Nanobody mutations against a DUF7668 domain

The target was a DUF7668 domain-containing protein from Propionibacterium acidifaciens, and the binder was a 125-residue nanobody. Every structure and outcome here came from computer prediction, with nothing measured in an assay.

Target sequence: MIRNENLPSSLVSSIQRIIDLIVEHNWAELSKDAPNSRVQWADMERELNSYGEDYATLPDDFIEKTHFGRLTSGGYWIDCPLWVVGHKTSDLEVQMEAFQKDSDAKWDIQIDDIRVP

Starting binder: EVQLVESGGGLVQPGGSLRLSCAASGVTGPLYKQGWFRQAPGKGREFVATHLIRGGRIRTNYADSVKGRFTISRDNAGNSVYLQMNSLRAEDTAVYYCLFQAINPDDPFEIDEYWGQGTQVTVSS

A model of the two together, with the target as the first chain:
Amino acid sequence: MIRNENLPSSLVSSIQRIIDLIVEHNWAELSKDAPNSRVQWADMERELNSYGEDYATLPDDFIEKTHFGRLTSGGYWIDCPLWVVGHKTSDLEVQMEAFQKDSDAKWDIQIDDIRVP
Amino acid sequence: EVQLVESGGGLVQPGGSLRLSCAASGVTGPLYKQGWFRQAPGKGREFVATHLIRGGRIRTNYADSVKGRFTISRDNAGNSVYLQMNSLRAEDTAVYYCLFQAINPDDPFEIDEYWGQGTQVTVSS
Repeated sequence: MIRNENLPSSLVSSIQRIIDLIVEHNWAELSKDAPNSRVQWADMERELNSYGEDYATLPDDFIEKTHFGRLTSGGYWIDCPLWVVGHKTSDLEVQMEAFQKDSDAKWDIQIDDIRVP
Repeated sequence: EVQLVESGGGLVQPGGSLRLSCAASGVTGPLYKQGWFRQAPGKGREFVATHLIRGGRIRTNYADSVKGRFTISRDNAGNSVYLQMNSLRAEDTAVYYCLFQAINPDDPFEIDEYWGQGTQVTVSS
């Protein structure tokens, strides 16, 4: 499939922050930054722990391995693989939706699942 | 042309049960997500339960507040989705909306999103 659109840069930054919080197991900040998520943090922690990889914060080029597109009602769907040390993707993906908030740079990111696709 | 019709709502006593149905017609393309959300008066729309569908594989997620009491299911074709609601509580009172998402047949990077008009569930003594 040929991709002919990019995500807004503010959304890319928001995705990076959300994924970094997940990798850091910072559920308290995730509850503040992604309060409308559709997944329980305990379930996410269990899934991360079950695979036992050395998950790393997202590299600057992470979008090259990220699948995304538009929702016709507005917003974006995003399937972002987690990365591991050594600059490579893992089998786990975080599946989320994003909707623009009232401010230009703020996004309502809603995590749907963490899974092997 | 796409229509989602919810049914099965009503008035029920605490501890009772209801079964919601949502029949979709006119949806084309592979399903991506389907399920239920609810909205109580003066509150935002809240996630209840969904099927997440990728490549024919289905993951089912529930809101913590309904886990163990509610069960989402679907028919074989996925044109209908159901919500069995048991052990109902006053806080389950809301308008319940079904959601269908399907991959656009003309653009695989676009997801078509459809909502029903809602069915009222009232849990009251």

Numbering runs sequentially along each chain, without an antibody scheme. The starting binder's CDR3 lay along a target strand, making backbone hydrogen bonds to target Arg70 and Thr72. CDR1 and CDR2 formed salt bridges with target Asp79, Glu97, Asp112 and Asp113, while framework Phe37 and Phe47 rested against target Arg38. Each candidate carried mutations in the binder and was compared with the baseline, the best design up to that point.

Candidate 1. The mutations were Tyr32 to Arg (CDR1), Gly55 to Tyr (CDR2) and Phe109 to Tyr (CDR3). Tyr32 had grazed target Trp77 and Asp79, Gly55 had no steady partner, and Phe109 had rested on target Met1 and Arg3. Against the baseline, the variant won by a wide margin on predicted affinity and replaced it. Arg32 formed a salt bridge with target Glu97, Tyr55 covered target Pro117, and Tyr109 kept its backbone bonds to target Arg70 and Trp77. Binder Arg54 also gained a salt bridge to target Glu93. Better charge pairing and added packing probably helped, though no mutation was isolated.

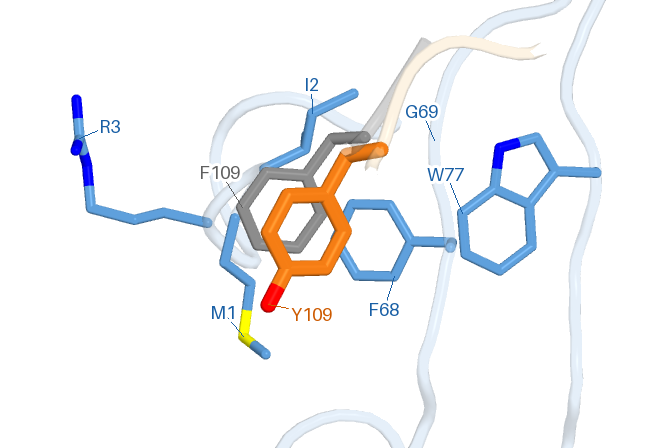
Phe109 to Tyr near target Met1, Arg3 and Trp77, with the old side chain gray, the new one orange and target residues blue. The close-ups each come from a single predicted structure, whose polar contacts are dashed; some don't hold up in repeat predictions, and the text doesn't count them.

Candidate 2. Arg59 to Tyr changed a CDR2 residue that had formed a salt bridge with target Asp113 and lain against target Arg115. The predicted effect on binding was a large reduction. Tyr59 kept only the Arg115 contact, and binder Leu52 slipped off target Asp112. The salt bridge apparently outweighed any repulsion between the two arginines.

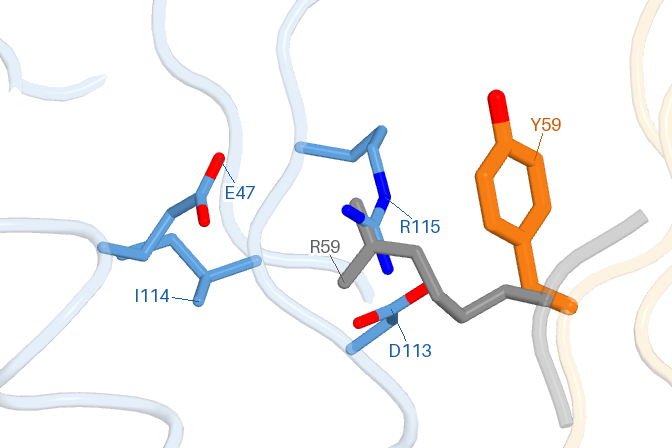
Arg59 to Tyr beside target Asp113 and Arg115.

Candidate 3. Arg57 to Ser (CDR2) came with Gln101 to Leu and Glu110 to Ile (both CDR3). Arg57 had brushed target Arg115, Gln101 had hydrogen-bonded to target Glu97, and Glu110 had leaned on target Thr72. Modelling suggested much poorer binding. Ser57 gained a hydrogen bond to target Arg115, but Leu101 and Ile110 made only faint contact. Leucine cannot hydrogen-bond to a carboxylate through its side chain, one plausible cause among the three changes.

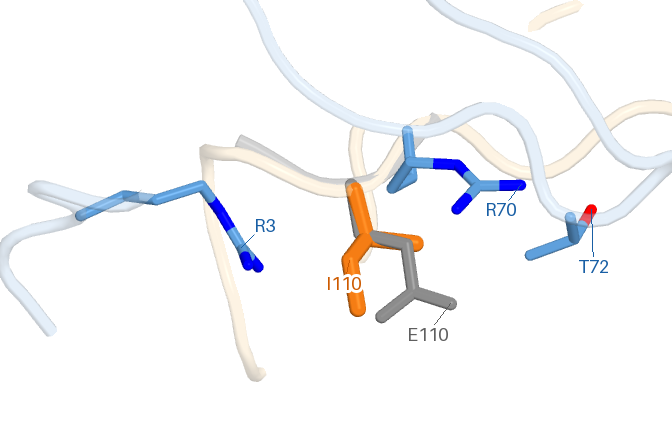
Glu110 to Ile near target Arg3, Arg70 and Thr72.

Candidate 4. Glu113 to Leu altered a CDR3 residue that had hydrogen-bonded to target Ser73 and, through its backbone, to target Thr72. The variant lost heavily on predicted affinity and could not be placed reliably on the target. The polar contact with Ser73 may have anchored this end of the loop, despite the like charge of target Glu97 nearby.

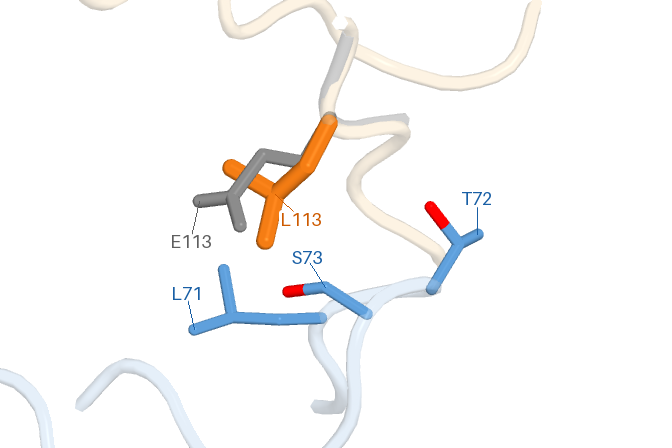
Glu113 to Leu, overlaid on the baseline pose, with target Leu71, Thr72 and Ser73.

Candidate 5. Leu52 to Arg replaced a CDR2 side chain nestled against target Asp112 and Asp113. The computed effect was a steep reduction in binding, and no dependable pose emerged. Acidic neighbours might seem to invite arginine, but this spot may have depended on leucine's particular size and shape.

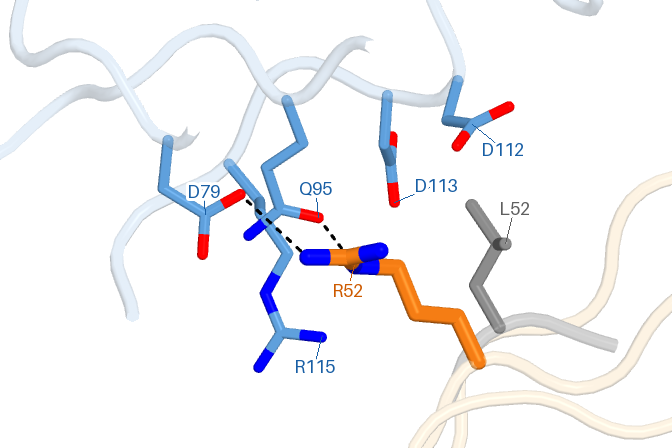
Leu52 to Arg among target Asp79, Gln95, Asp112 and Asp113.

Candidate 6. Binder Asp112 to Gly removed a CDR3 side chain that had only skimmed target Thr72. The prediction suggested better binding, and this became the baseline. Gly112 was just as peripheral, and framework Asp64 lost a hydrogen bond to target Gln40. The contacts did not explain the gain.

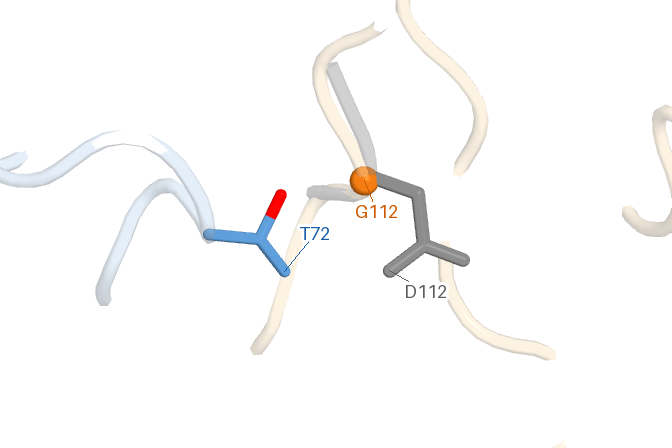
Binder Asp112 to Gly beside target Thr72.

Candidate 7. Arg57 to Ser was tried alone, removing a positive charge near target Arg115. The variant tied with the baseline on predicted affinity and was not kept. Ser57 hardly reached that arginine, so neither side chain seemed to contribute much.

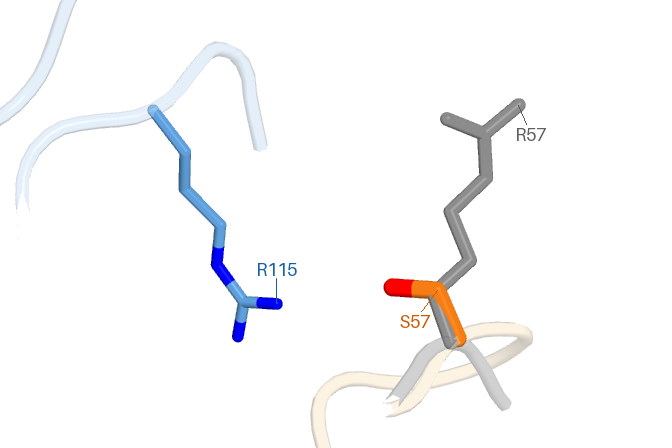
Arg57 to Ser beside target Arg115.

Candidate 8. Arg57 to Ser was combined with Pro108 to Glu and Glu110 to Ile, both in CDR3. Arg57 had sat near target Arg115, Pro108 had grazed target Trp77, and Glu110 had leaned on target Thr72. The predicted effect was a large reduction in binding. The binder adopted a different pose, with all three new residues making only glancing contact. Losing the rigid proline may have unsettled CDR3, but that mutation was not isolated.

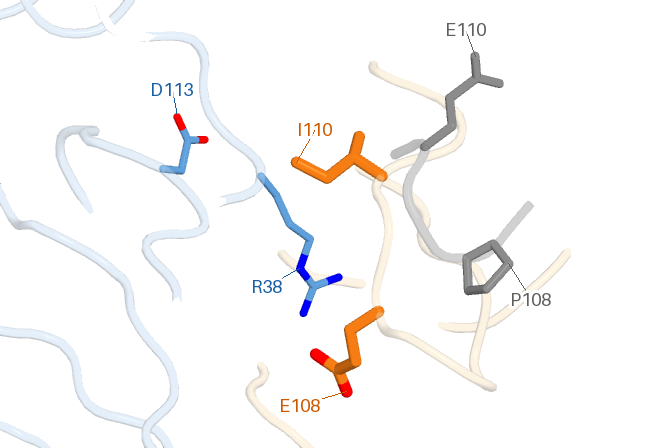
Glu110 to Ile and Pro108 to Glu near target Arg38 and Asp113, with the earlier binder overlaid on the candidate's pose.

Candidate 9. The mutations were Arg32 to Tyr, Ile53 to Val (CDR2) and Glu110 to Ile. Arg32 had paired with target Glu97, Ile53 had no regular partner, and Glu110 had contacted target Thr72. Modelling pointed to far poorer binding. Tyr32 only brushed target Asp79, Val53 stayed clear of the target, and Ile110 made slight contact. The missing salt bridge was the likeliest cause, though the other changes could have contributed.

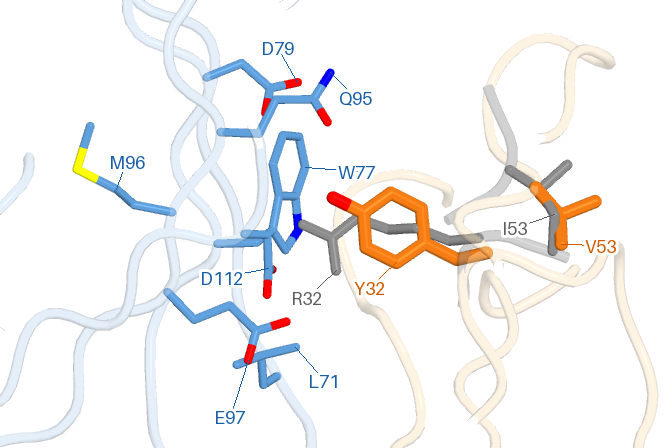
Arg32 to Tyr and Ile53 to Val near target Trp77, Asp79 and Glu97.

Candidate 10. Arg32 to Gly, Arg59 to Asp and Glu113 to Arg changed the partners of target Glu97, Asp113 and Ser73, respectively. The variant lost badly on predicted affinity, and its placement was uncertain. Removing two salt-bridging arginines, and putting an acid where one had faced target Asp113, probably hurt. The individual effects could not be separated.

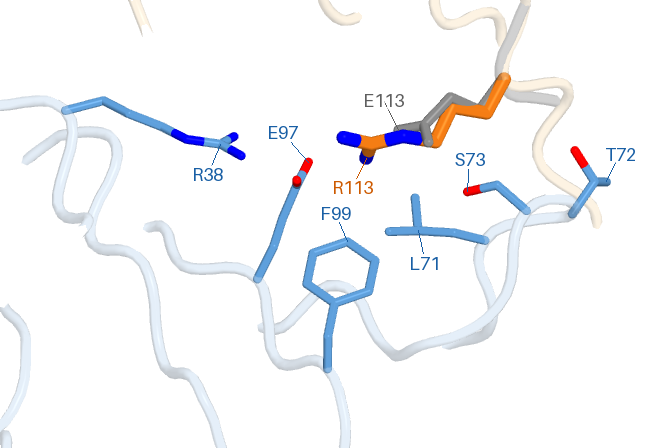
Glu113 to Arg, overlaid on the baseline pose, near target Thr72, Ser73 and Glu97.

Candidate 11. Glu110 to Ile, at the residue leaning on target Thr72, was tried alone. Its predicted effect on binding was neutral, and the baseline stood. Ile110 just grazed target Arg70 and Thr72, while binder Arg54 and Tyr55 gained hydrogen bonds to target Gln95 and Glu93, respectively. This mutation alone therefore seemed unlikely to account for the earlier losses.

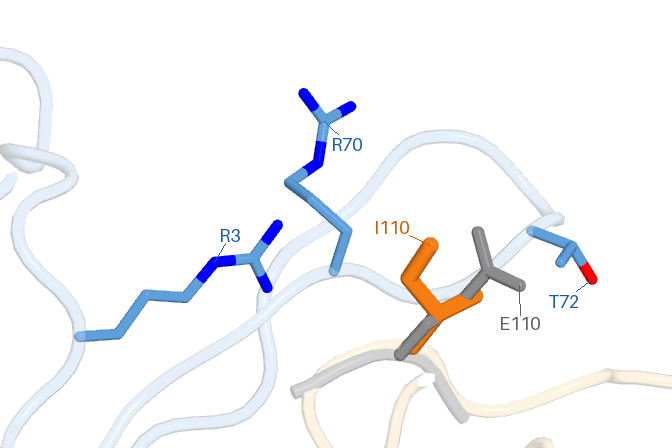
Glu110 to Ile with target Arg3, Arg70 and Thr72.

Candidate 12. Arg57 to Ser, Gln101 to Leu and Glu110 to Ile were repeated on the Gly112 baseline. The old residues had sat by target Arg115, Glu97 and Thr72, respectively. The calculation suggested much poorer binding and gave no trustworthy pose. The mutations at 57 and 110 had each been neutral alone, so suspicion fell on the loss of Gln101's hydrogen bond, although a combined effect remained possible.

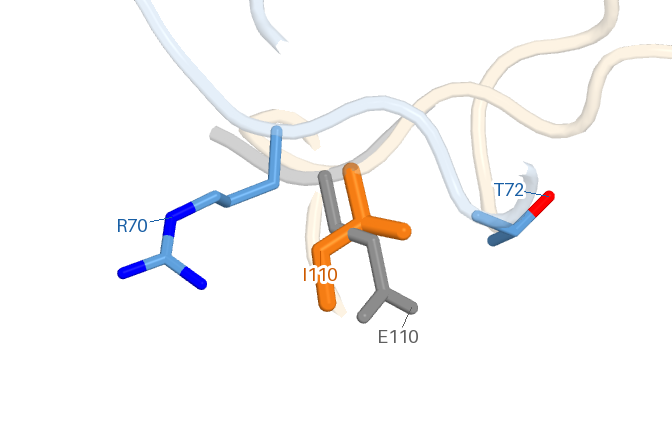
Glu110 to Ile next to target Arg70 and Thr72.

Candidate 13. Tyr109 to Phe removed the hydroxyl from a ring lying against target Met1 and Arg3. The variant tied on predicted affinity and was set aside. Phe109 lost the Met1 contact but kept the Arg3 packing and both backbone bonds. The hydroxyl appeared dispensable, suggesting that the first candidate's gain came from Arg32, Tyr55 or both.

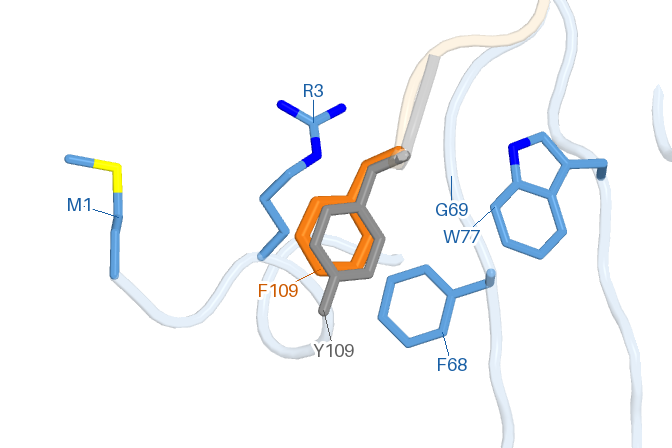
Tyr109 to Phe near target Met1, Arg3 and Trp77.

Candidate 14. The mutations were Arg32 to Phe, Arg54 to Asn and Tyr55 to Glu. Arg32 had paired with target Glu97, Arg54 had bridged target Asp79 and Glu93, and Tyr55 had covered target Pro117. The computed effect was a large reduction in binding. Phe32 and Asn54 made only marginal contact, and Glu55 made none consistently. Together they probably left the acidic face without enough positive partners.

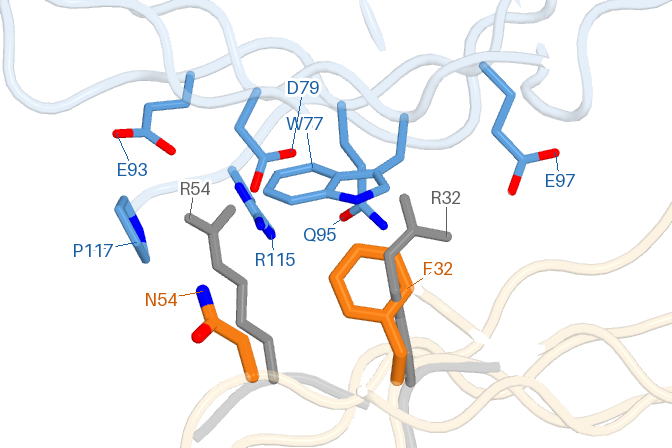
Arg54 to Asn and Arg32 to Phe near target Asp79, Glu93 and Glu97.

Candidate 15. Leu52 to Val came with Ile111 to Val and Glu113 to Ile in CDR3. Leu52 had rested on target Asp112 and Asp113, Ile111 on target Leu71 and Trp77, and Glu113 had bonded to target Ser73. Modelling suggested far poorer binding, with no reliable placement. The shorter valines may have left gaps, but replacing Glu113 with a hydrophobic residue had already been costly by itself.

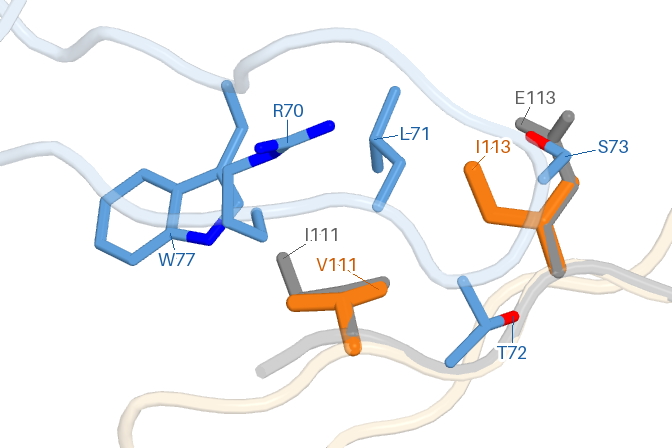
Ile111 to Val and Glu113 to Ile, overlaid on the baseline pose, near target Leu71, Ser73 and Trp77.

Candidate 16. Leu31 to Ile (CDR1) was combined with Glu110 to Ile and Gly112 to Asp. Leu31 had no steady partner, Glu110 had leaned on target Thr72, and Gly112 had skimmed it. The variant won on predicted affinity and became the baseline. Ile31 stayed off the target, and Ile110 and binder Asp112 made only light contact. Binder Arg54 traded target Glu93 and Pro117 for Gln95, and binder Asp64 regained its bond to target Gln40. These shifts did not clearly explain the gain, particularly as removing the same aspartate had helped earlier.

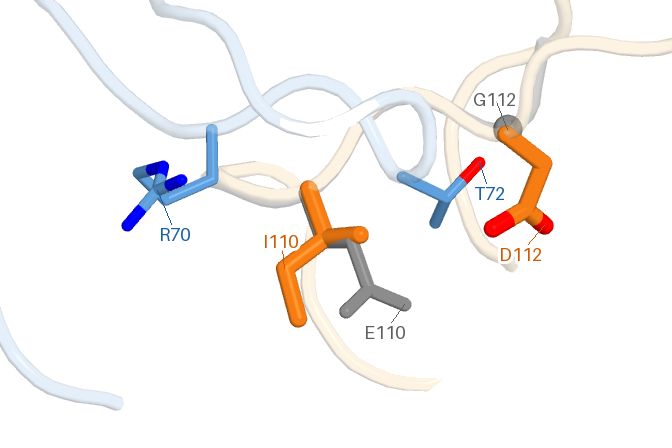
Glu110 to Ile and Gly112 to Asp near target Arg70 and Thr72.

Candidate 16 was the best overall, with a confidently modelled interface and far better predicted binding than the start. It carried Leu31 to Ile, Tyr32 to Arg, Gly55 to Tyr, Phe109 to Tyr and Glu110 to Ile.

Final binder: EVQLVESGGGLVQPGGSLRLSCAASGVTGPIRKQGWFRQAPGKGREFVATHLIRYGRIRTNYADSVKGRFTISRDNAGNSVYLQMNSLRAEDTAVYYCLFQAINPDDPYIIDEYWGQGTQVTVSS

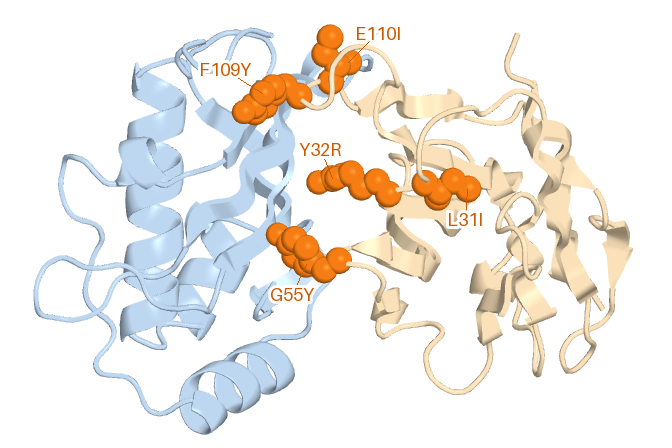
The whole final complex, with the target pale blue, the binder pale orange and side chains differing from the start as orange spheres.

Overall, the predictions favored positive side chains facing the target's acidic strands: binder Arg32 at target Glu97, Arg54 at target Asp79, Arg59 at target Asp113, and the untested Lys33 at target Glu97 and Asp112. They also favored keeping binder Leu52 against target Asp112, Tyr55 over target Pro117 and a hydrogen-bond donor at binder position 101. In CDR3, the favored arrangement kept the backbone pairing with target Arg70 and Thr72, an aromatic ring at 109, Ile111 against target Leu71 and Trp77, and polar Glu113 at target Ser73. Binder positions 57 and 110 tolerated the substitutions tried singly, while 112 showed no consistent preference.

The clearest changes to avoid were arginine at binder position 52, tyrosine at 59 and leucine at 113. Combinations that removed Arg32, Arg54, Gln101 or Pro108 were also predicted to bind much worse, although the evidence for each of those residues was indirect.